A nanobody against PaaD, mutation by mutation

An arginine, the second of two in a row, marked the binding site on the target, the phenylacetic acid degradation protein PaaD from Pseudomonadota. Beyond this positively charged pair lay strands carrying leucine, valine and threonine side chains, bordered by loops.

Target sequence: MLSGDKASAALGMELQNVGAGTATLSMLVRRDMVNGHNIAHGGMVFSLADTAFACACNSHNVVNVAQSCHINFTRPALLGDVLTAKAVEVTRGRRSGVYDVRVENQDGKLVALFRGQCANLNENIVET

Starting nanobody sequence: QVQLVESGGGLVQAGGSLRLSCAASGRTFGIVVMGWFRQAPGKEREFVAVVRWKTGRTDYAHSVKGRFTISRDNAKNTVYLQMNSLKPEDTAVYYCAVYIYEYNQPVKKYWGQGTQVTVSS

Predicted structure:
Amino acid sequence: MLSGDKASAALGMELQNVGAGTATLSMLVRRDMVNGHNIAHGGMVFSLADTAFACACNSHNVVNVAQSCHINFTRPALLGDVLTAKAVEVTRGRRSGVYDVRVENQDGKLVALFRGQCANLNENIVET
Amino acid sequence: QVQLVESGGGLVQAGGSLRLSCAASGRTFGIVVMGWFRQAPGKEREFVAVVRWKTGRTDYAHSVKGRFTISRDNAKNTVYLQMNSLKPEDTAVYYCAVYIYEYNQPVKKYWGQGTQVTVSS
């Protein structure tokens, strides 16, 4: 899943587990991810959640692409945190699926909630 | 349970060097990151340096970059901190930390008991 993904590799994401409609990733919050108050930029947290979502929705060996995503940031991520993003399938149909991702820090505190909808590429080919 | 044993602290003159080590034992499967934090008297514990366990990639606080070097020995579940060009501002208790993934749980951090480093002027 992550072997060809240059963005996830550049951000140092590690795949911890993958199953049918599920994925768990971790990421260290590095010095180059934080502002002057040692708080990670929200885009870094979003990228982790989005990658976990992508892994989960593609876990069924069917090509899916992201259609829409929403994130709520509930707690700052700090320099030296190790974040865990766990994606779980909420529902899956022929054309699309919905996945929830929880991002927690090493103290078990919620950092973000993410919901994504992916679309099955083969079932949503647009005629032009 | 995981246990962390730190060593190498002590008293050193400014400009000197020390090397800290921390060995993890017990249930050490699933180590993701190991590293060091420090706490000076009357201050909050602060990040110093970490190493990602699988890759060996490192990250440092701005205040120690270029002076401190973190390294690992995966076979011994041990992390080292080489501290060069020490300053009185580096005086603190240094805490080893290990971050462990267990299936179906978020990555969890465990602390050592700390080792004192004192840098005299």
């Amino acid at each position: 899943m992550l072997s060809g993904d240059k963005a996830s590799a550049a951000l140092g994401m590690e795949l911890q587990n993958v199953g049918a409609g599920t994925a768990t990733l971790s990421m260290l919050v590095r010095r180059d991810m934080v502002n002057g108050h040692n708080i990670a930029h929200g885009g870094m947290v979003f990228s982790l959640a989005d990658t976990a979502f992508a892994c989960a929705c593609n876990s069924h060996n069917v090509v899916n692409v992201a259609q829409s995503c929403h994130i709520n940031f509930t707690r700052p991520a700090l320099l030296g945190d190790v974040l865990t993003a766990k994606a779980v399938e909420v529902t899956r149909g022929r054309r699309s699926g919905v996945y929830d991702v929880r991002v927690e820090n090493q103290d078990g505190k919620l950092v973000a909630l993410f919901r994504g909808q992916c679309a099955n590429l083969n079932e949503n080919i647009v005629e032009t | 349970q995981v246990q962390l044993v730190e060593s190498g602290g002590g008293l050193v003159q400014a400009g000197g060097s020390l090397r800290l080590s921390c060995a993890a034992s017990g249930r050490t499967f699933g180590i993701v990151v190991m590293g060091w934090f420090r706490q000076a008297p009357g201050k909050e514990r602060e990040f110093v340096a970490v190493v990602r366990w699988k890759t060996g990639r490192t990250d440092y606080a701005h205040s120690v970059k270029g002076r401190f070097t973190i390294s690992r020995d995966n076979a011994k579940n041990t992390v080292y901190l080489q501290m060069n060009s020490l300053k009185p501002e580096d005086t603190a208790v240094y805490y080893c930390a290990v971050y462990i993934y267990e299936y179906n749980q978020p990555v969890k951090k465990y602390w050592g008991q700390g080792t004192q480093v004192t840098v005299s002027s």

Every structure and every effect on binding described here was computed, and none was measured. Residues are numbered sequentially along each chain, without an antibody numbering scheme. Each mutant was made from and compared with the best design so far, called the reference.

The first mutant changed binder Arg52 to Gln in CDR2 and Tyr103 to Glu in CDR3. Arg52 had hydrogen-bonded to the backbone of target Gly12 and rested on Leu28, close to Arg30, while Tyr103 had lain against target Asn17. The mutant was predicted to bind more tightly and became the reference. Gln52 kept the Gly12 and Leu28 contacts without a positive charge, which may have eased repulsion from Arg30. Glu103 only grazed Asn17, and binder Asn104 lost its hydrogen bond to target Lys86. Binder Arg57 gained one to the backbone of target Ala10, itself coming near Arg30. This comparison alone could not apportion the credit.

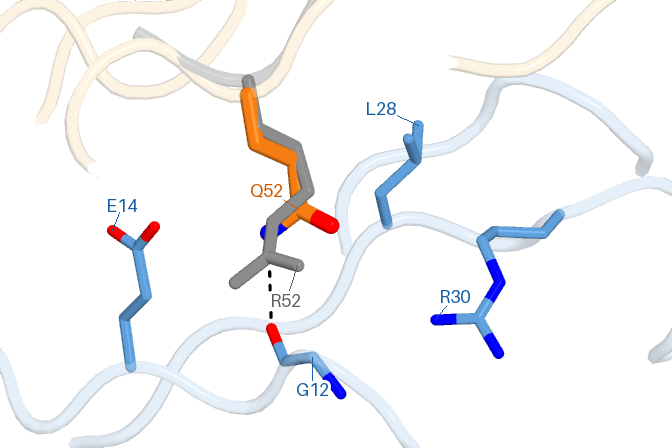
Binder Arg52 to Gln near target Gly12, Leu28 and Arg30, with the old side chain gray, the new one orange and target residues blue. Only one of the repeated predictions is pictured each time, with dashes for its possible hydrogen bonds; the text counts only contacts that most of the models share.

Next came Val50 to Trp with Arg57 to Phe, both in CDR2. Val50 had touched target Leu28, and Arg57 had hydrogen-bonded to the backbone of target Ala9 and Ala10. Predicted binding was much weaker. Trp50 reached both Leu28 and Gly80, but binder Phe47 lost target Leu79 and Gly80, and binder Asp59 came off target Arg30. Phe57 merely brushed Ala9. Crowding by the large tryptophan, the missing hydrogen bonds, or both could have been responsible.

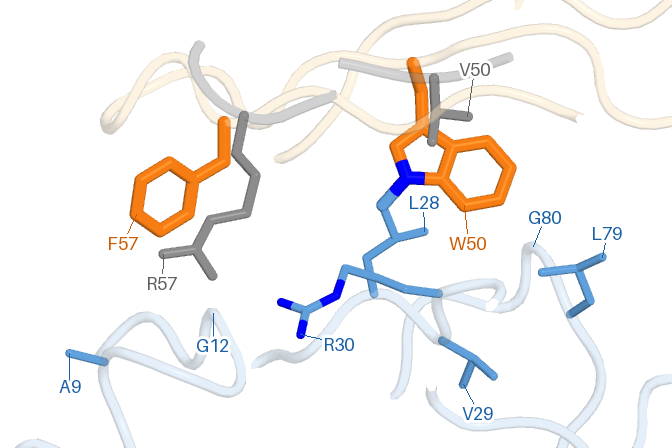
Binder Val50 to Trp and Arg57 to Phe, with target Ala9, Leu28, Arg30, Leu79 and Gly80.

The third mutant combined Asp59 to Gln in CDR2 with Val107 to Leu in CDR3. Asp59 had lain against target Arg30 and Arg31 and hydrogen-bonded to the latter's backbone. Val107 had sat on target Val82, its own backbone bonded to Thr84. The calculation strongly disfavored the pair and found no reliable binding position, leaving no contacts to interpret. Removing a negative charge beside two arginines was one plausible cost, and fitting in a longer side chain at 107 was another.

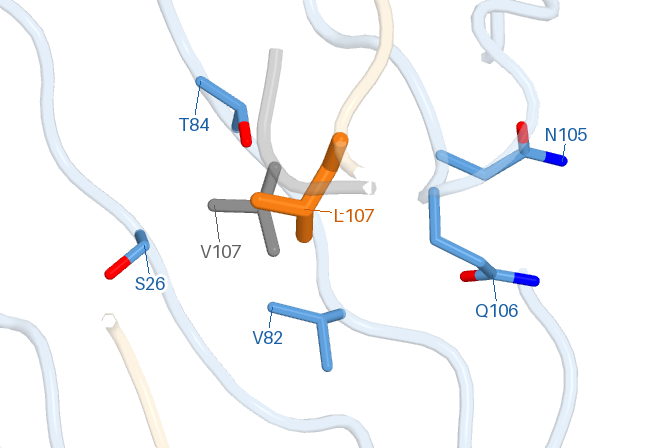
Binder Val107 to Leu, with target Val82, Thr84 and Gln106.

Arg57 to Ile was then paired with Asp59 to Gln. The original residues had held the target's Ala9 and Ala10 backbone and its arginine pair, respectively. This mutant was predicted to bind far more weakly. Ile57 made no lasting contact, whereas Gln59 still touched Arg30 and bonded to the Arg31 backbone. Isoleucine's side chain cannot form hydrogen bonds and glutamine lacks aspartate's charge, so either mutation could have contributed.

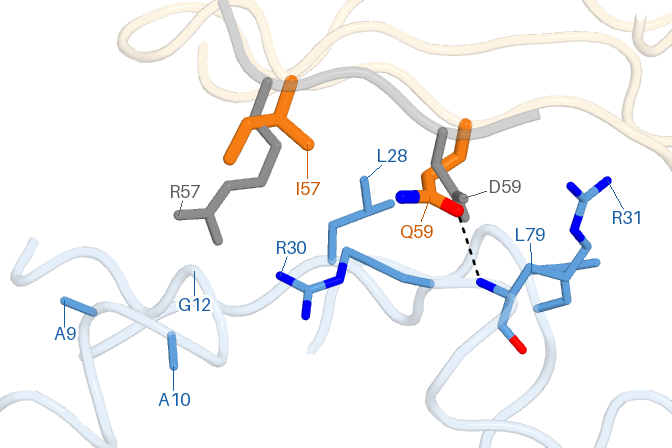
Binder Arg57 to Ile and Asp59 to Gln, with target Ala9, Ala10, Arg30 and Arg31.

The fifth mutant changed Arg57 to Tyr and Glu103 back to Tyr. Arg57 had bonded to the target's helical backbone, and Glu103 had scarcely reached target Asn17. The combination was predicted to be very harmful. The nanobody docked differently, with Tyr57 against target Leu28, Leu79 and Gly80 and bonded to the Arg31 backbone, and Tyr103 against target Arg75. These new contacts apparently did not make up for leaving the original arrangement.

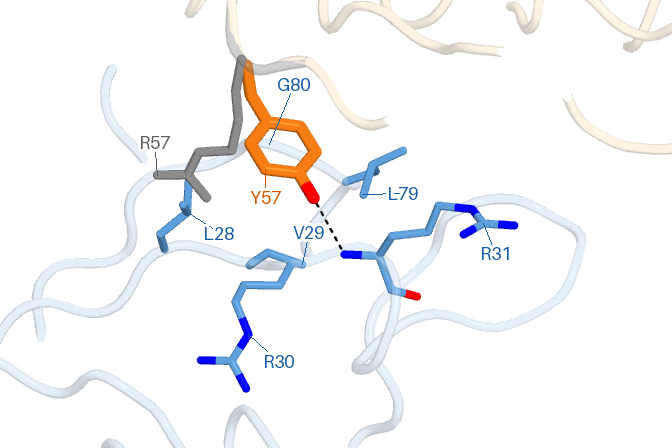
Binder Arg57 to Tyr, with the old binder laid onto the new pose beside target Leu28, Arg31, Leu79 and Gly80.

Val32 to Ser in CDR1 came together with Tyr99 to Phe in CDR3. Val32 had lightly touched target Glu14, Gln16 and Ser26. Tyr99 had rested on target Val82 and Gln106 and hydrogen-bonded to the Gly80 backbone. Predicted binding was far weaker, and the nanobody could not be placed with confidence. The mutations removed nonpolar bulk at 32 and a hydroxyl at 99, but this mutant could not show which mattered.

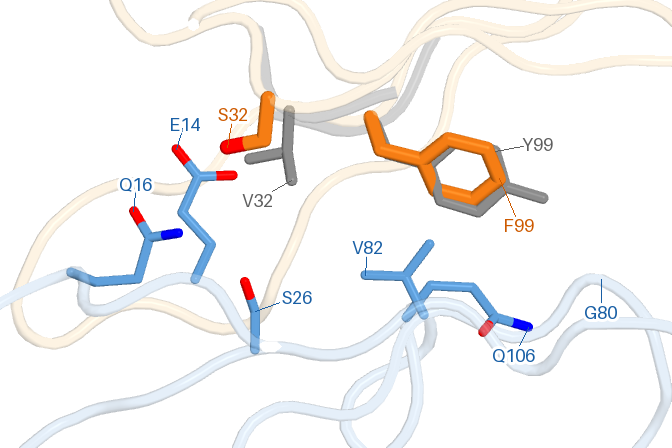
Binder Val32 to Ser and Tyr99 to Phe, with target Glu14, Gln16, Ser26, Gly80, Val82 and Gln106.

A single mutation, Val32 to Thr, followed at the same lightly engaged position. It was predicted to be harmless but no improvement, so the reference stayed. Thr32 skimmed target Glu14, Gln16 and Val82. Unlike serine, threonine keeps valine's branched shape, which may be what this position needed.

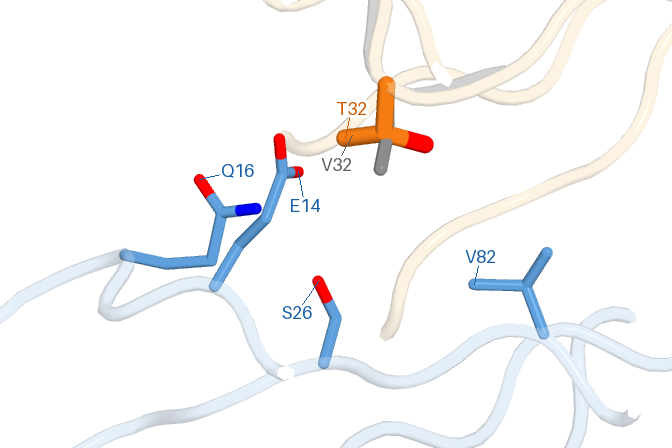
Binder Val32 to Thr, with target Glu14, Gln16, Ser26 and Val82.

The eighth mutant changed Lys109 to Arg in CDR3, where the lysine had leaned on target Gln106. The calculation favored it, and it became the reference, now carrying Gln52, Glu103 and Arg109. The arginine leaned on the same Gln106, so the contacts did not explain the gain. Its broad, flat guanidinium group may simply have fitted the glutamine better.

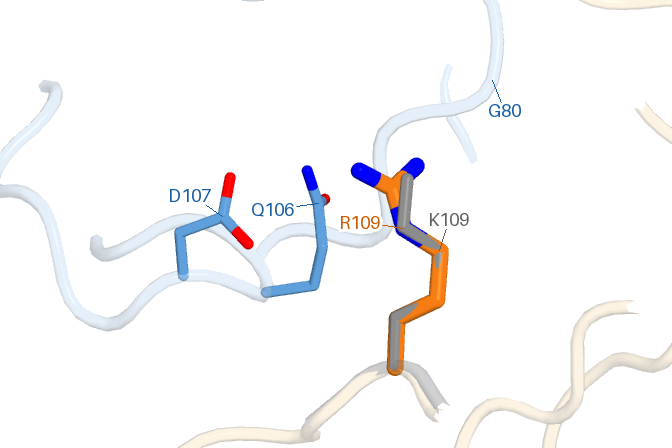
Binder Lys109 to Arg, with target Gly80, Gln106 and Asp107.

On this reference, Arg57 to Met was combined with Tyr99 to Phe. Arg57 had bonded to the backbone of target Ala10 and lain against Arg30, while Tyr99 had engaged target Gly80, Val82 and Gln106. The mutant was predicted to bind much more weakly, and no dependable complex emerged. Each mutation removed a side chain's ability to hydrogen-bond to the target backbone, and either loss might have mattered.

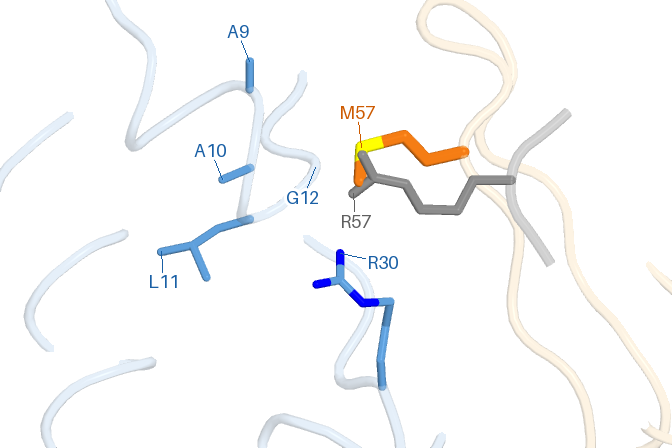
Binder Arg57 to Met, with target Ala9, Ala10 and Arg30.

Glu103 to Tyr was then made alone, replacing a side chain in only glancing contact with target Asn17. Predicted binding was essentially unchanged, and Glu103 was retained. Tyr103 settled against Asn17 and binder Asn104 regained its bond to target Lys86, while binder Pro106 lost target Thr84. This indifference suggested that Arg52 to Gln had driven the first mutant's gain and Arg57 to Tyr the fifth mutant's loss, although the reference had since changed at 109.

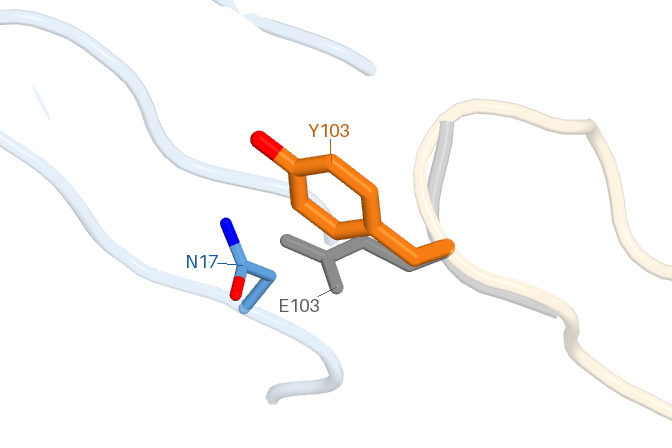
Binder Glu103 to Tyr, with target Asn17.

The next mutation was Lys54 to Arg in CDR2, where the lysine had only just reached target Glu14. The calculation neither favored nor disfavored it, and it was not kept. Arg54 did form a salt bridge with Glu14. Such pairs often yield little at a protein surface, because both charges must give up contact with water, and that may have applied here.

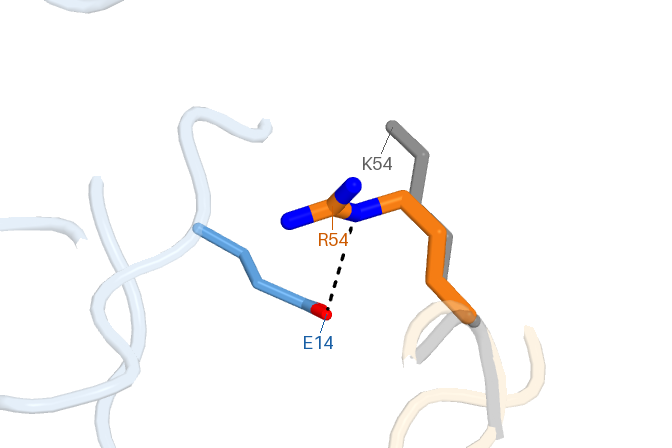
Binder Lys54 to Arg, with target Glu14.

The twelfth mutant carried only Tyr99 to Phe. The tyrosine had bonded to the backbone of target Gly80 and covered Val82 and Gln106. The mutation was predicted to be harmless, and the reference stood. Phe99 lost the hydrogen bond but kept both packing contacts, and binder Arg109 gained a salt bridge to target Asp107. The ring therefore seemed to matter more than the hydroxyl. Suspicion for the earlier double mutants shifted to Val32 to Ser and Arg57 to Met, either in themselves or in combination with Phe99.

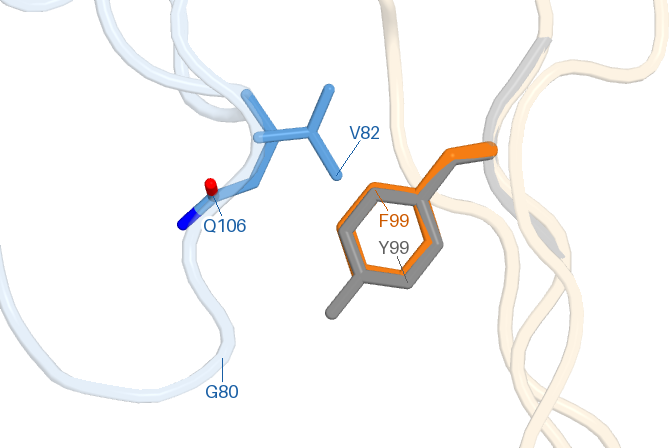
Binder Tyr99 to Phe, with target Gly80, Val82 and Gln106.

Arg57 to Leu was next paired with Val107 to Arg. Arg57 had contacted target Ala10 and Arg30, and Val107 had contacted target Val82 and Thr84. Predicted binding became far weaker. Leu57 found no stable partner, Arg107 only brushed target Gln106, and binder Pro106 lost target Thr84 and Glu104. Binder Lys54 gained a salt bridge to target Glu14, and binder Lys108 a backbone hydrogen bond to Gln106, but these apparently could not offset losses in both loops.

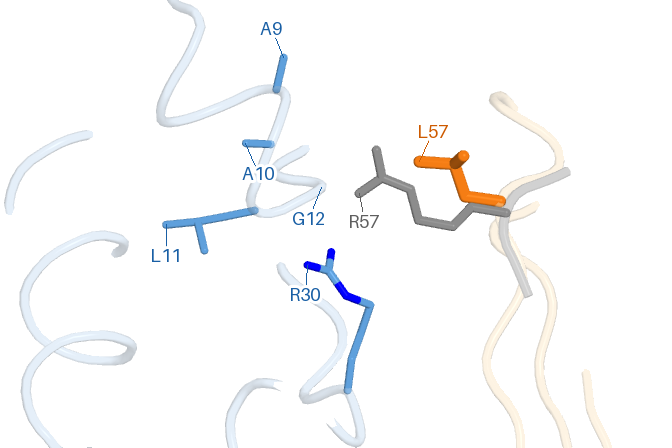
Binder Arg57 to Leu, with target Ala9, Ala10 and Arg30.

Val107 to Arg was also made by itself, replacing the valine that sat on target Val82 and bonded through its backbone to Thr84. It was predicted to be harmful, though less so than the double mutant. Arg107 lost both contacts, and Pro106 again left Thr84 and Glu104. Instead, binder Pro106 and Lys108 made backbone hydrogen bonds to target Gly108 and Gln106, respectively, and Lys108 touched Thr84. The long, charged side chain probably did not suit the nonpolar spot and shifted the loop. The milder outcome implied that Arg57 to Leu had added a cost of its own.

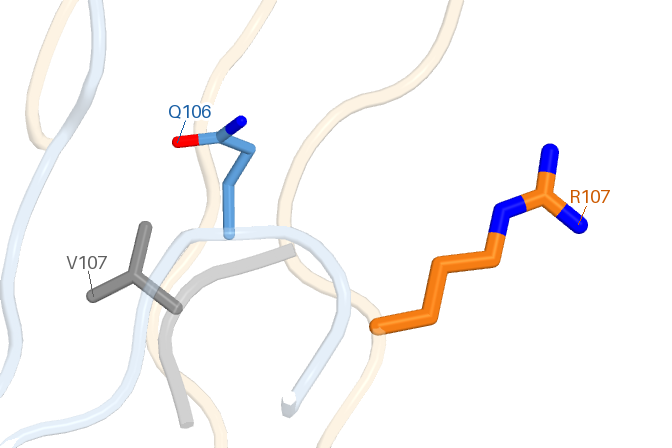
Binder Val107 to Arg, with the old binder laid onto the new pose beside target Gln106.

Another CDR3 mutation changed Tyr101 to Arg. The tyrosine had lain across target Gln16 and Thr24. This mutant was predicted to bind more weakly. Arg101 kept Gln16 but not Thr24, and hydrogen bonds from binder Gln52 to target Gly12 and from binder His62 to target Arg31 disappeared, although Arg109 gained the salt bridge to Asp107. A flat ring probably covered these strands better than a flexible chain, and may have steadied the wider interface.

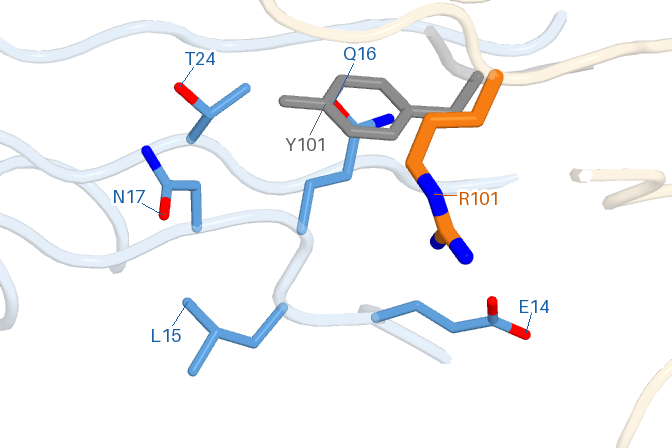
Binder Tyr101 to Arg, with target Glu14, Gln16, Asn17 and Thr24.

The best design overall was the eighth mutant, carrying Arg52 to Gln, Tyr103 to Glu and Lys109 to Arg. It was predicted to bind much more tightly than the starting nanobody, and its interface was modelled with confidence.

Final nanobody sequence: QVQLVESGGGLVQAGGSLRLSCAASGRTFGIVVMGWFRQAPGKEREFVAVVQWKTGRTDYAHSVKGRFTISRDNAKNTVYLQMNSLKPEDTAVYYCAVYIYEENQPVKRYWGQGTQVTVSS

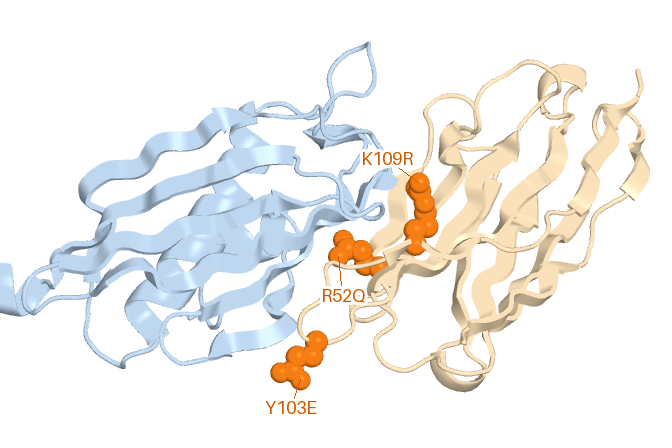
The whole final complex, with the target pale blue, the binder pale orange and the side chains that differ from the start as orange spheres.

Taken together, the predictions favored a binder that met the target's strands with compact nonpolar side chains and rings. Binder Val33 and Val107 covered target Val82, Val50 covered Leu28, and Pro106 lay on Thr84 and Glu104, while framework Phe47 met Leu79 and Gly80. Binder position 99 accepted tyrosine or phenylalanine, position 101 preferred tyrosine to arginine, and position 109 preferred arginine to lysine against target Gln106.

Around target Arg30 and Arg31, the predictions favored polar side chains that bonded to exposed backbone: neutral Gln52, Arg57 and probably acidic Asp59, which was never mutated alone. Every mutant that put an aromatic or nonpolar residue at 57 was strongly disfavored, always alongside a second mutation, so the nearby like charge seemed a poor reason to remove that arginine. The calculations also argued against arginine at 107 and, less certainly, tryptophan at 50, leucine at 107 and serine at 32. Added contacts at 54 and 103 brought no predicted benefit, so preserving the packing on the strands and the CDR2 hydrogen bonds appeared to matter more than extending the interface.